# Changing a Nanobody Against FlgN, Design by Design

Our target was the bacterial flagellar protein FlgN.

Target sequence: MPDSPTLLDLFAEDIGHANQLLQLVDEEFQALERRELPVLQQLLGAKQPLMQQLERNGRARAEILREAGVSLDREGLARYARERADGAELLARGDELGELLERCQQANLRNGRIIRANQASTGSLLNILRGQDAPSLYDSRGGTASSSRQRPLSQA

Starting nanobody, numbered sequentially along its chain: EVQLQASGGGFVQPGGSLRLSCAASGSTDSIGAVGWFRQAPGKEREFVSAINLLYGSSSYYADSVKGRFTISRDNSKNTVYLQMNSLRAEDTATYYCAPVSLGWFGFAPKYWGQGTQVTVSS

Predicted starting complex, target first:
Amino acid sequence: MPDSPTLLDLFAEDIGHANQLLQLVDEEFQALERRELPVLQQLLGAKQPLMQQLERNGRARAEILREAGVSLDREGLARYARERADGAELLARGDELGELLERCQQANLRNGRIIRANQASTGSLLNILRGQDAPSLYDSRGGTASSSRQRPLSQA
Amino acid sequence: EVQLQASGGGFVQPGGSLRLSCAASGSTDSIGAVGWFRQAPGKEREFVSAINLLYGSSSYYADSVKGRFTISRDNSKNTVYLQMNSLRAEDTATYYCAPVSLGWFGFAPKYWGQGTQVTVSS
């Protein structure tokens, strides 16, 4: 099957994905501080496919190690690597990915705390957090004639 | 620390539905995502579904449940739900919820709590 990636390919690919994710989460931090809601929505959409790919590749790595009869943890990877020519590189790439994923998690939790701390001023973000993927922001822009412009009715 | 408790299991006929609950005691501020896992007798635990608690209700599903199961949350009750429709005999398992993060092998739980039993049989 010509499209079956190696364990090393899967680590290398996900190091790229995790670096991209970390960049997006840091950009999100900046957009949160500046209250740039359209940018935040774009960043949410960009993060979703990276998270999905990381999950898919993680399952593929698990299957490779499971087929090799080792545990699905660092000790299992070390056993898998022990008698391979590329074993040192596998461990180095795995450790690199693990560190990047931890940094992504911490940055994501930081951003989550900011979102919760600003709930009154981030009501549109709450709708996104409550909805499925990307709920419509149509209500935040309302009808352009009446709901988005509060004109007094006393002019007559 | 936050504690997650799974509940809502039971007996159901094939084609039936159940909704599982994963309730948190305390703040979920330190939890980025919640995942559901299941373990059938004699098998290893497997990933079922996960939901991102911090951003846009992004949801992830194992292929075996996609289209039949829906994960959702109610922030006002600190509760995550797993709606299971079109249940099959192979869905019989103990179901667990846990805080998760992405690791080398996909969504991985930080710890395990007690599970709730789901039995699908005629």

Every structure and binding outcome here was predicted, and none was measured.

## Design 1

We began with G56→F and F105→K, which were predicted to destabilize the complex greatly against our baseline, the starting nanobody. Binder F105, in CDR3, had nestled against target R61, A62, L65, L72 and D73, while G56, in CDR2, had only grazed FlgN. No reliable pose emerged. Lysine probably suited that partly hydrophobic patch poorly, though bulk at 56 may also have hurt.

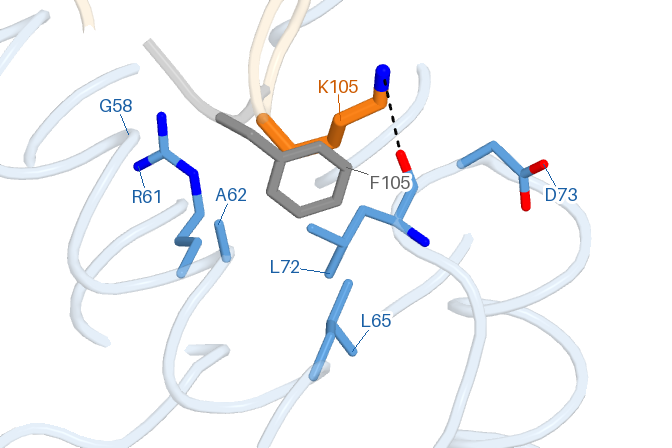
Binder F105→K near target R61, A62, L65 and L72, with the old side chain gray, the new one orange and target residues blue. Here and below, any dashes link polar atoms that lie close in one sampled model; some don't hold up in repeat predictions, and the text doesn't count them.

## Design 2

The changes were L53→V and F105→Y, and the predicted hold was looser. Binder position 53 made no lasting contact either way. Tyrosine kept only target L72 from the old patch, the pose shifted, and neighboring binder W104 lost its hydrogen bond to the backbone of target G94. Perhaps even an added hydroxyl was hard to accommodate.

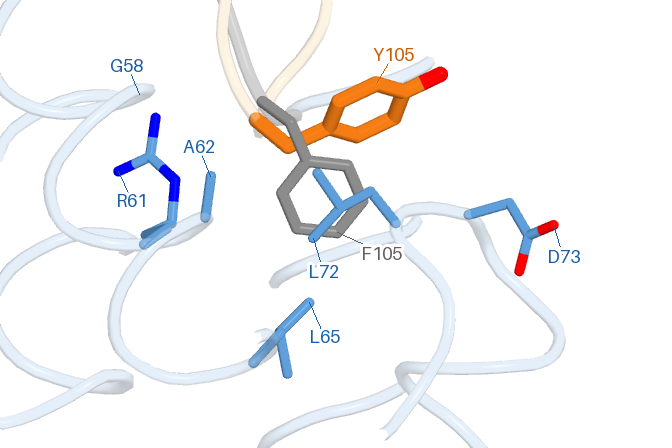
Binder F105→Y beside target R61, L65, L72 and D73.

## Design 3

With S30→M, Y55→L, W104→N and G106→H, the binder was expected to bind far less strongly. Its W104 had sat among target F11, R74, L77, G94 and L97. In a different pose, asparagine hydrogen-bonded to target R61 and touched L101 instead. Binder L55 lacked tyrosine's hydrogen bond to target E28, binder H106 gained one to target E55, and M30 stayed peripheral. Vacating the largely hydrophobic tryptophan pocket was plausibly the main cost.

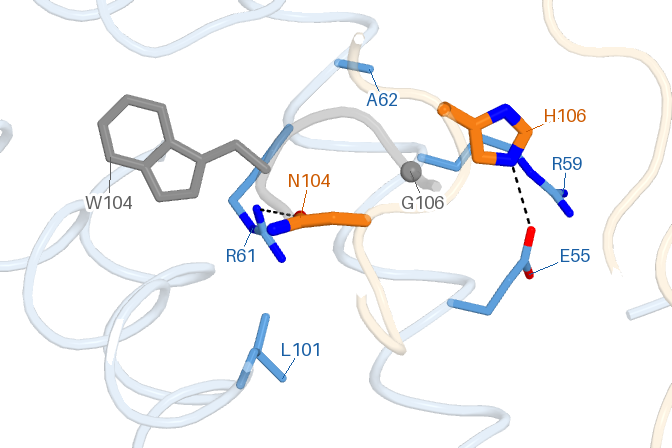
Binder W104→N and G106→H near target E55, R59, R61 and L101, with the old binder laid onto the new pose.

## Design 4

Together, S30→T, L54→V, G106→S and F107→N sharply destabilized the modelled complex. Binder L54 had rested on target N108, L109 and G112, and binder F107 on target E55, while the other changed positions had hardly touched FlgN. With no trustworthy pose to inspect, we could not trace the cause.

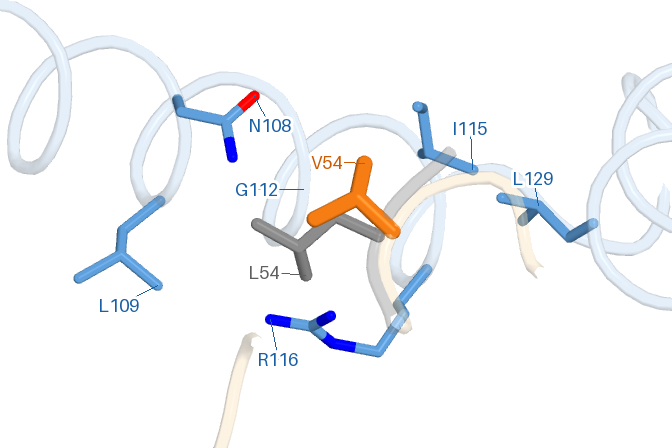
Binder L54→V near target N108, L109 and G112, with the variant laid onto the earlier pose.

## Design 5

Next came Y55→E, G56→V, F105→Q and G106→Q, and the computed hold was far looser. No dependable pose formed. Binder Y55 had hydrogen-bonded to target E28, so glutamate there may have brought like charges together. Glutamine at binder position 105 also removed the ring that had lain against target L65 and L72.

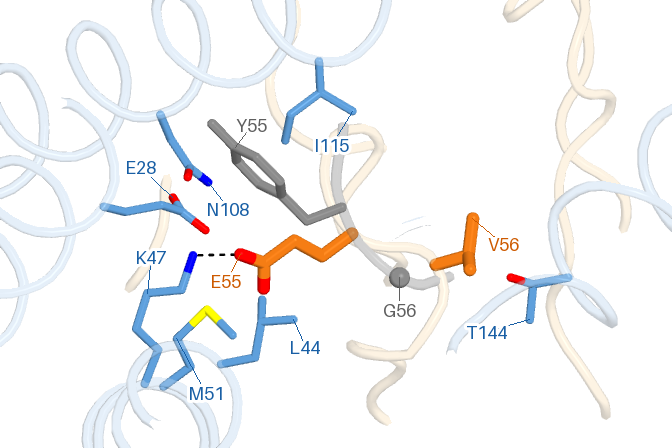
Binder Y55→E and G56→V beside target E28, L44, N108 and I115.

## Design 6

Given L53→W and Y55→R, the nanobody was predicted to bind about as strongly, and the baseline stayed. Its position 53 still made no steady contact. Arginine kept target I115 but lost E28, L44 and N108, while a shift in pose brought binder L54 against target R116. The tyrosine's contacts therefore seemed replaceable.

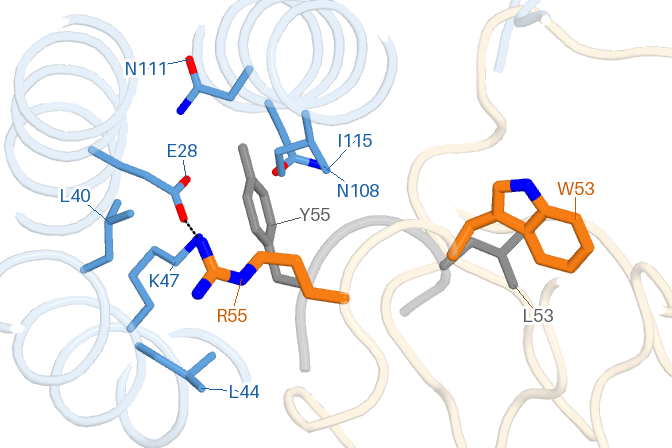
Binder Y55→R and L53→W, shown with target E28, L44, N108 and I115.

## Design 7

The predicted outcome of S101→L and L102→S was a much less stable complex. In CDR3, S101 had merely brushed target Q105, but L102 had lain against target M51, L54 and E55. No credible pose remained. A small polar serine would presumably cover that mostly greasy stretch of helix poorly, although the changes were not tested separately.

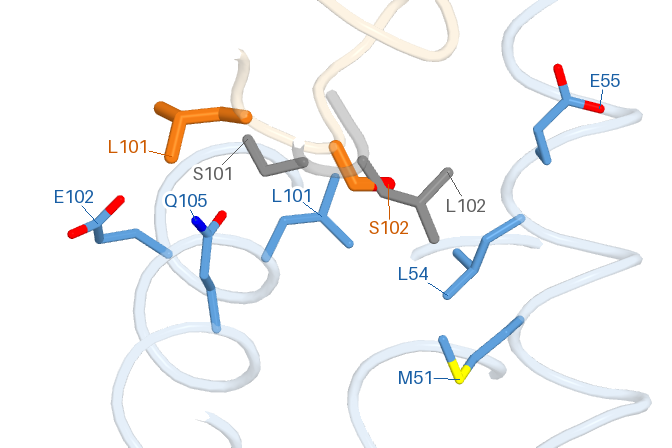
Binder L102→S and S101→L beside target M51, L54, E55 and Q105.

## Design 8

Here we had D29→P, L54→M, Y55→L and L102→F, which loosened the predicted hold. Proline in CDR1 gave up the salt bridge and backbone hydrogen bond to target R116. In the shifted pose, binder M54 retained only target G112, and binder L55 only packing against target E28. Binder F102 kept leucine's partners and added target L101, which apparently could not offset the losses.

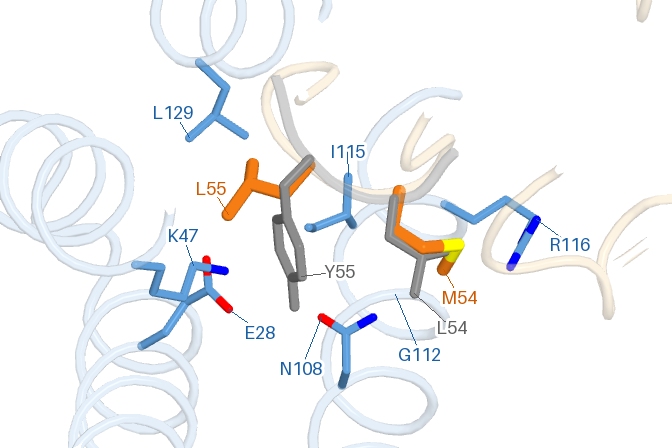
Binder Y55→L and L54→M near target E28, N108, G112 and I115.

## Design 9

With S30→K and S58→N, the binder was expected to bind about as strongly, and neither change was kept. Before and after, its position 30 skimmed target L109, and its position 58 skimmed target L44 and Q48. These rim positions seemed to tolerate other polar side chains.

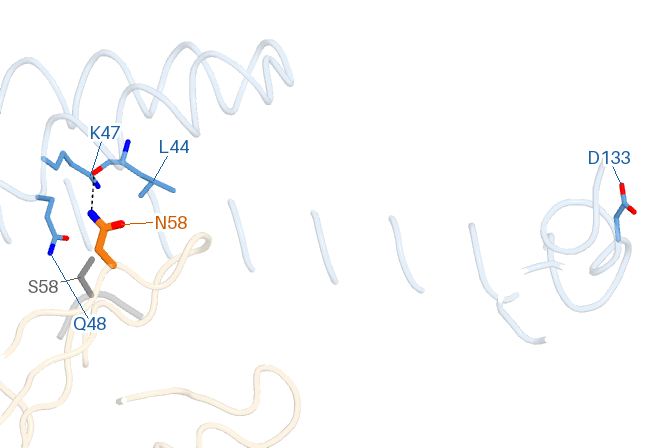
Binder S58→N beside target L44, K47, Q48 and D133.

## Design 10

S101→E with F105→D destabilized the computed complex. Binder position 101 still only brushed target Q105, and aspartate at 105 scarcely reached the patch phenylalanine had covered. As the pose shifted, binder Y55 gained a hydrogen bond to target K47, and binder W104 traded target R74 and G94 for L65 and D73. The phenyl ring may thus have helped seat the tryptophan beside it.

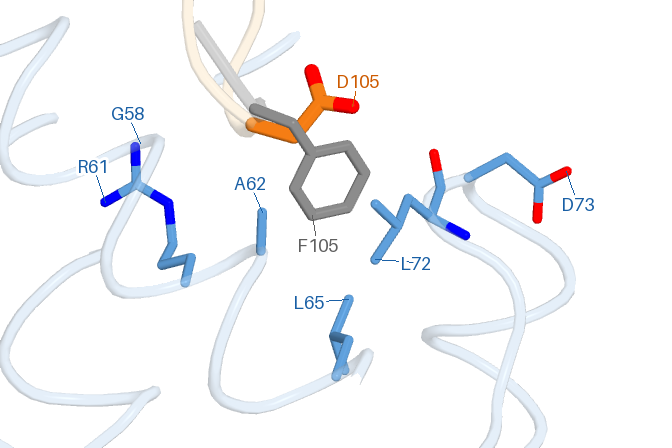
Binder F105→D beside target R61, A62, L65 and L72.

## Design 11

The changes were S57→E, S101→G, L102→M and G103→I, and the modelled grip was much looser. Methionine kept target L54 and E55 but lost M51, while the other new residues made little or no contact. The pose moved, parting binder L54 from target G112 and breaking binder W104's hydrogen bond to target G94. Altering the residues just before the tryptophan may have reshaped CDR3.

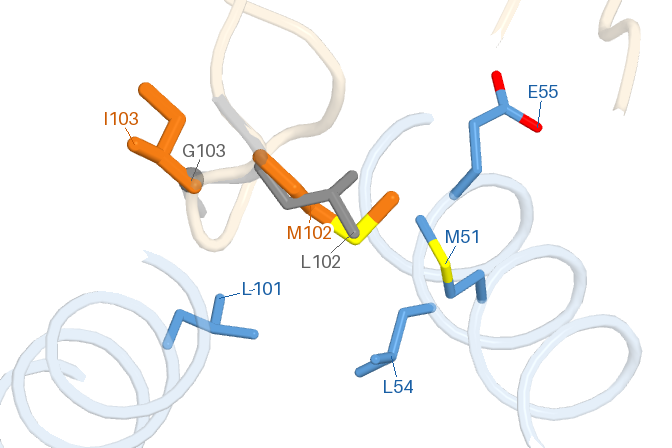
Binder L102→M and G103→I near target M51, L54, E55 and L101.

## Design 12

Carrying Y55→F, W104→I, F105→L and G106→S, the nanobody was predicted to bind far less strongly. It found no convincing pose. Its position 55 had lost the hydroxyl suited to target E28, and the adjacent CDR3 aromatics had become smaller aliphatic residues. Hydrophobicity without the matching size and shape was probably insufficient around target F11, L65 and L77.

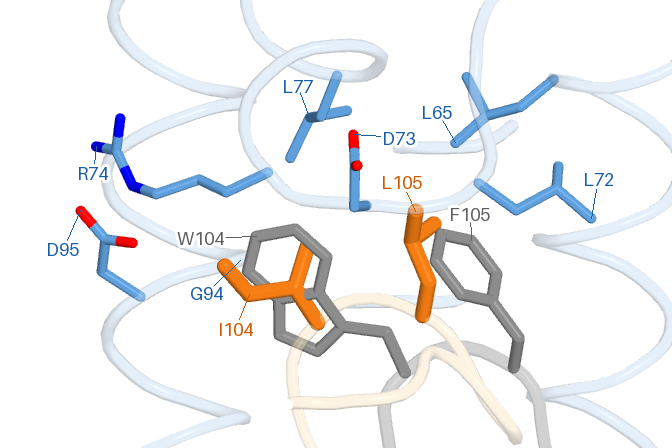
Binder W104→I and F105→L near target L65, L72, L77 and G94.

## Design 13

The computed outcome of D29→L, S101→E, L102→G and G103→R was a severely destabilized complex. Without a reliable pose, we could reason only from old contacts. Leucine could not replace binder D29's salt bridge to target R116, and glycine offered target M51 and L54 no side chain. Arginine may also have crowded the space near target R61 and L101.

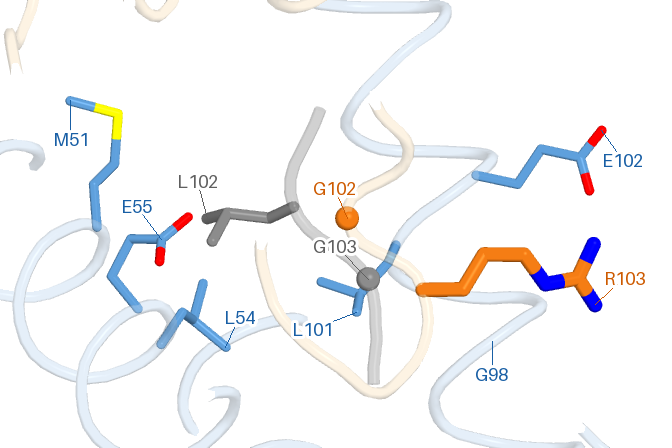
Binder G103→R and L102→G beside target M51, L54, E55 and L101.

## Design 14

Then came Y55→W, G56→Y, L102→H and F105→Y, with a far looser predicted hold. Binder W55 still hydrogen-bonded to target E28, and binder Y56 reached target Q48. But the pose shifted, histidine made only glancing contact where leucine had packed, and binder Y105 lost target R61, A62 and L65. Poorer CDR3 packing likely outweighed any gain in CDR2.

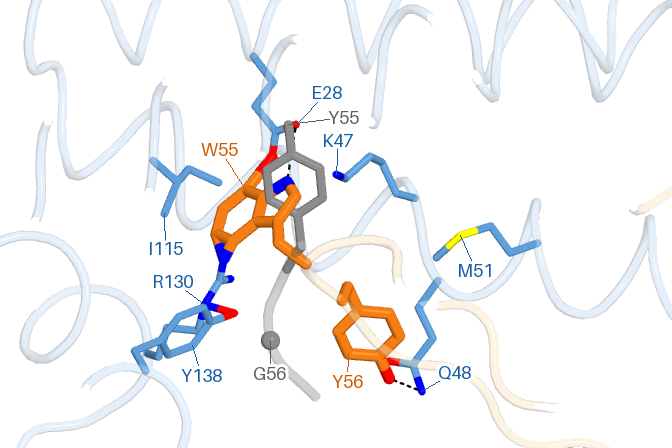
Binder Y55→W and G56→Y near target E28, Q48 and I115.

## Design 15

With S30→D, L54→S, Y55→G and S101→R, the binder was predicted to bind more strongly, and this became the baseline. Where serine had only brushed target Q105, binder R101 packed against it and formed a salt bridge with target E102. Binder S54 hydrogen-bonded to the backbone of target N108, while binder G55 gave up tyrosine's contacts and D30 stayed peripheral.

Elsewhere, binder N52 gained a hydrogen bond to target N108, binder Y61 gained a backbone hydrogen bond to target Q52, and binder L102 lost target E55. A slimmer CDR2 may have settled closer while arginine supplied a complementary charge, but no change could be credited alone.

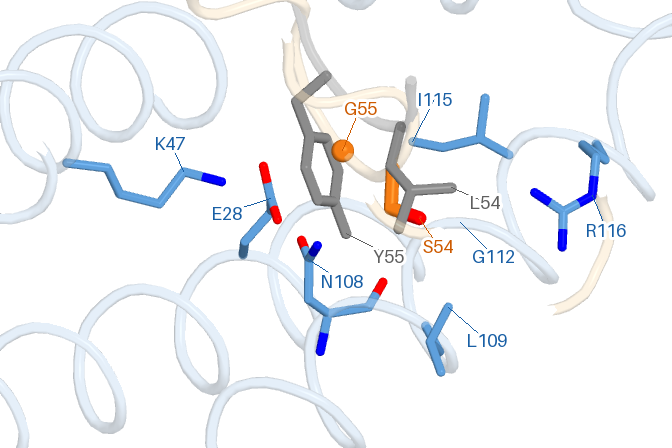
Binder Y55→G and L54→S beside target E28, N108, G112 and I115.

## Design 16

On that baseline, V100→A and A108→E stabilized the predicted complex, and both were carried forward. Neither CDR3 position touched FlgN steadily before or after, and binder framework residue E44 actually lost a salt bridge to target R66. The contacts did not explain this gain.

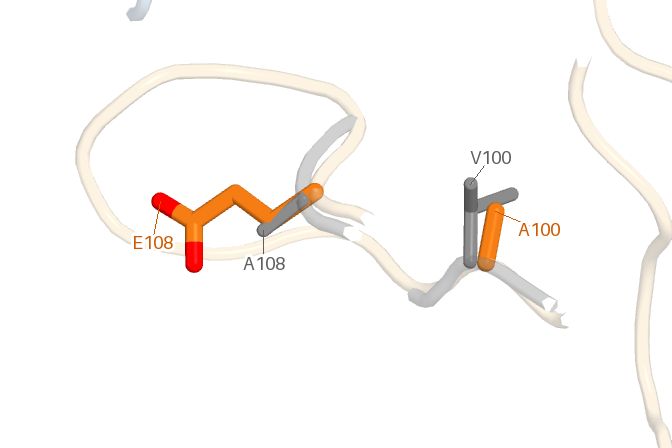
Binder V100→A and A108→E, with no target residue close enough to be drawn.

## Design 17

The changes were S58→G, G103→D, F105→S and F107→T, and the expected hold was far looser than the baseline's. Binder G58 lost target L44, and binder D103 hardly met FlgN. Serine abandoned the patch around target L65, while threonine lost packing on target M51 and E55 and the backbone hydrogen bond to the latter. The pose shifted, breaking the hydrogen bonds from binder S54 to target N108 and binder W104 to target G94. Removing the rings probably unseated CDR3.

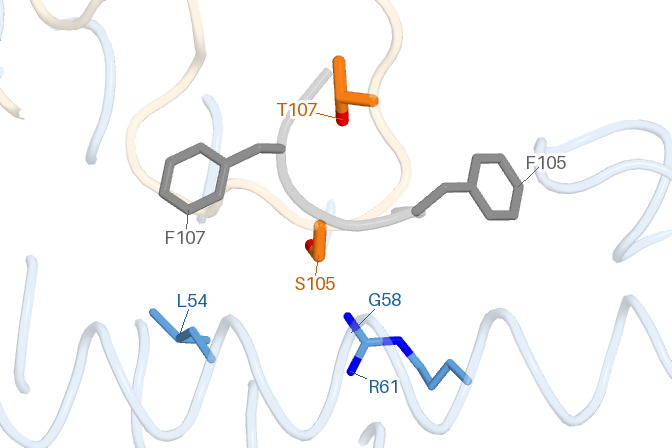
Binder F105→S and F107→T near target L54, G58 and R61, with the old binder laid onto the new pose.

## What FlgN wanted from a binder

The best was design 16, predicted to bind far better than the start. It carried S30→D, L54→S, Y55→G, V100→A, S101→R and A108→E.

Final sequence: EVQLQASGGGFVQPGGSLRLSCAASGSTDDIGAVGWFRQAPGKEREFVSAINLSGGSSSYYADSVKGRFTISRDNSKNTVYLQMNSLRAEDTATYYCAPARLGWFGFEPKYWGQGTQVTVSS

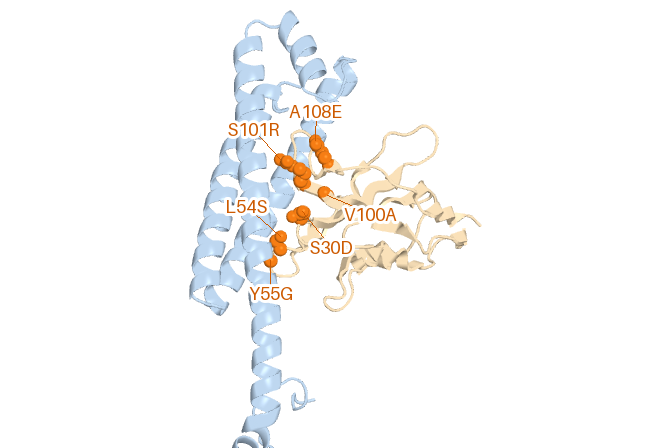
The whole final complex, with the target pale blue, the binder pale orange and side chains that differ from the start as orange spheres.

The predictions favored a hydrophobic CDR3 of a particular shape. Binder W104 filled the pocket around target F11, L77 and L97 and hydrogen-bonded to the backbone of target G94. Binder F105 covered target R61, A62, L65 and L72, while binder L102 and F107 shared the helix bearing target M51, L54 and E55.

Around that core, they favored complementary charges, with binder D29 facing target R116 and binder R101 facing target E102. Small residues at binder positions 54 and 55 accompanied hydrogen bonds from N52 and S54 to target N108. The framework took part too, with Y60 lying against target Q48, M51 and Q52.

They disfavored every design that replaced binder D29, L102, W104, F105 or F107, even conservatively, or that added a side chain at binder G56, G103 or G106. Those changes always came with others, so their individual costs remained uncertain. On balance, the predictions favored keeping the CDR3 core and its flanking glycines intact, and seeking new polar contacts around them.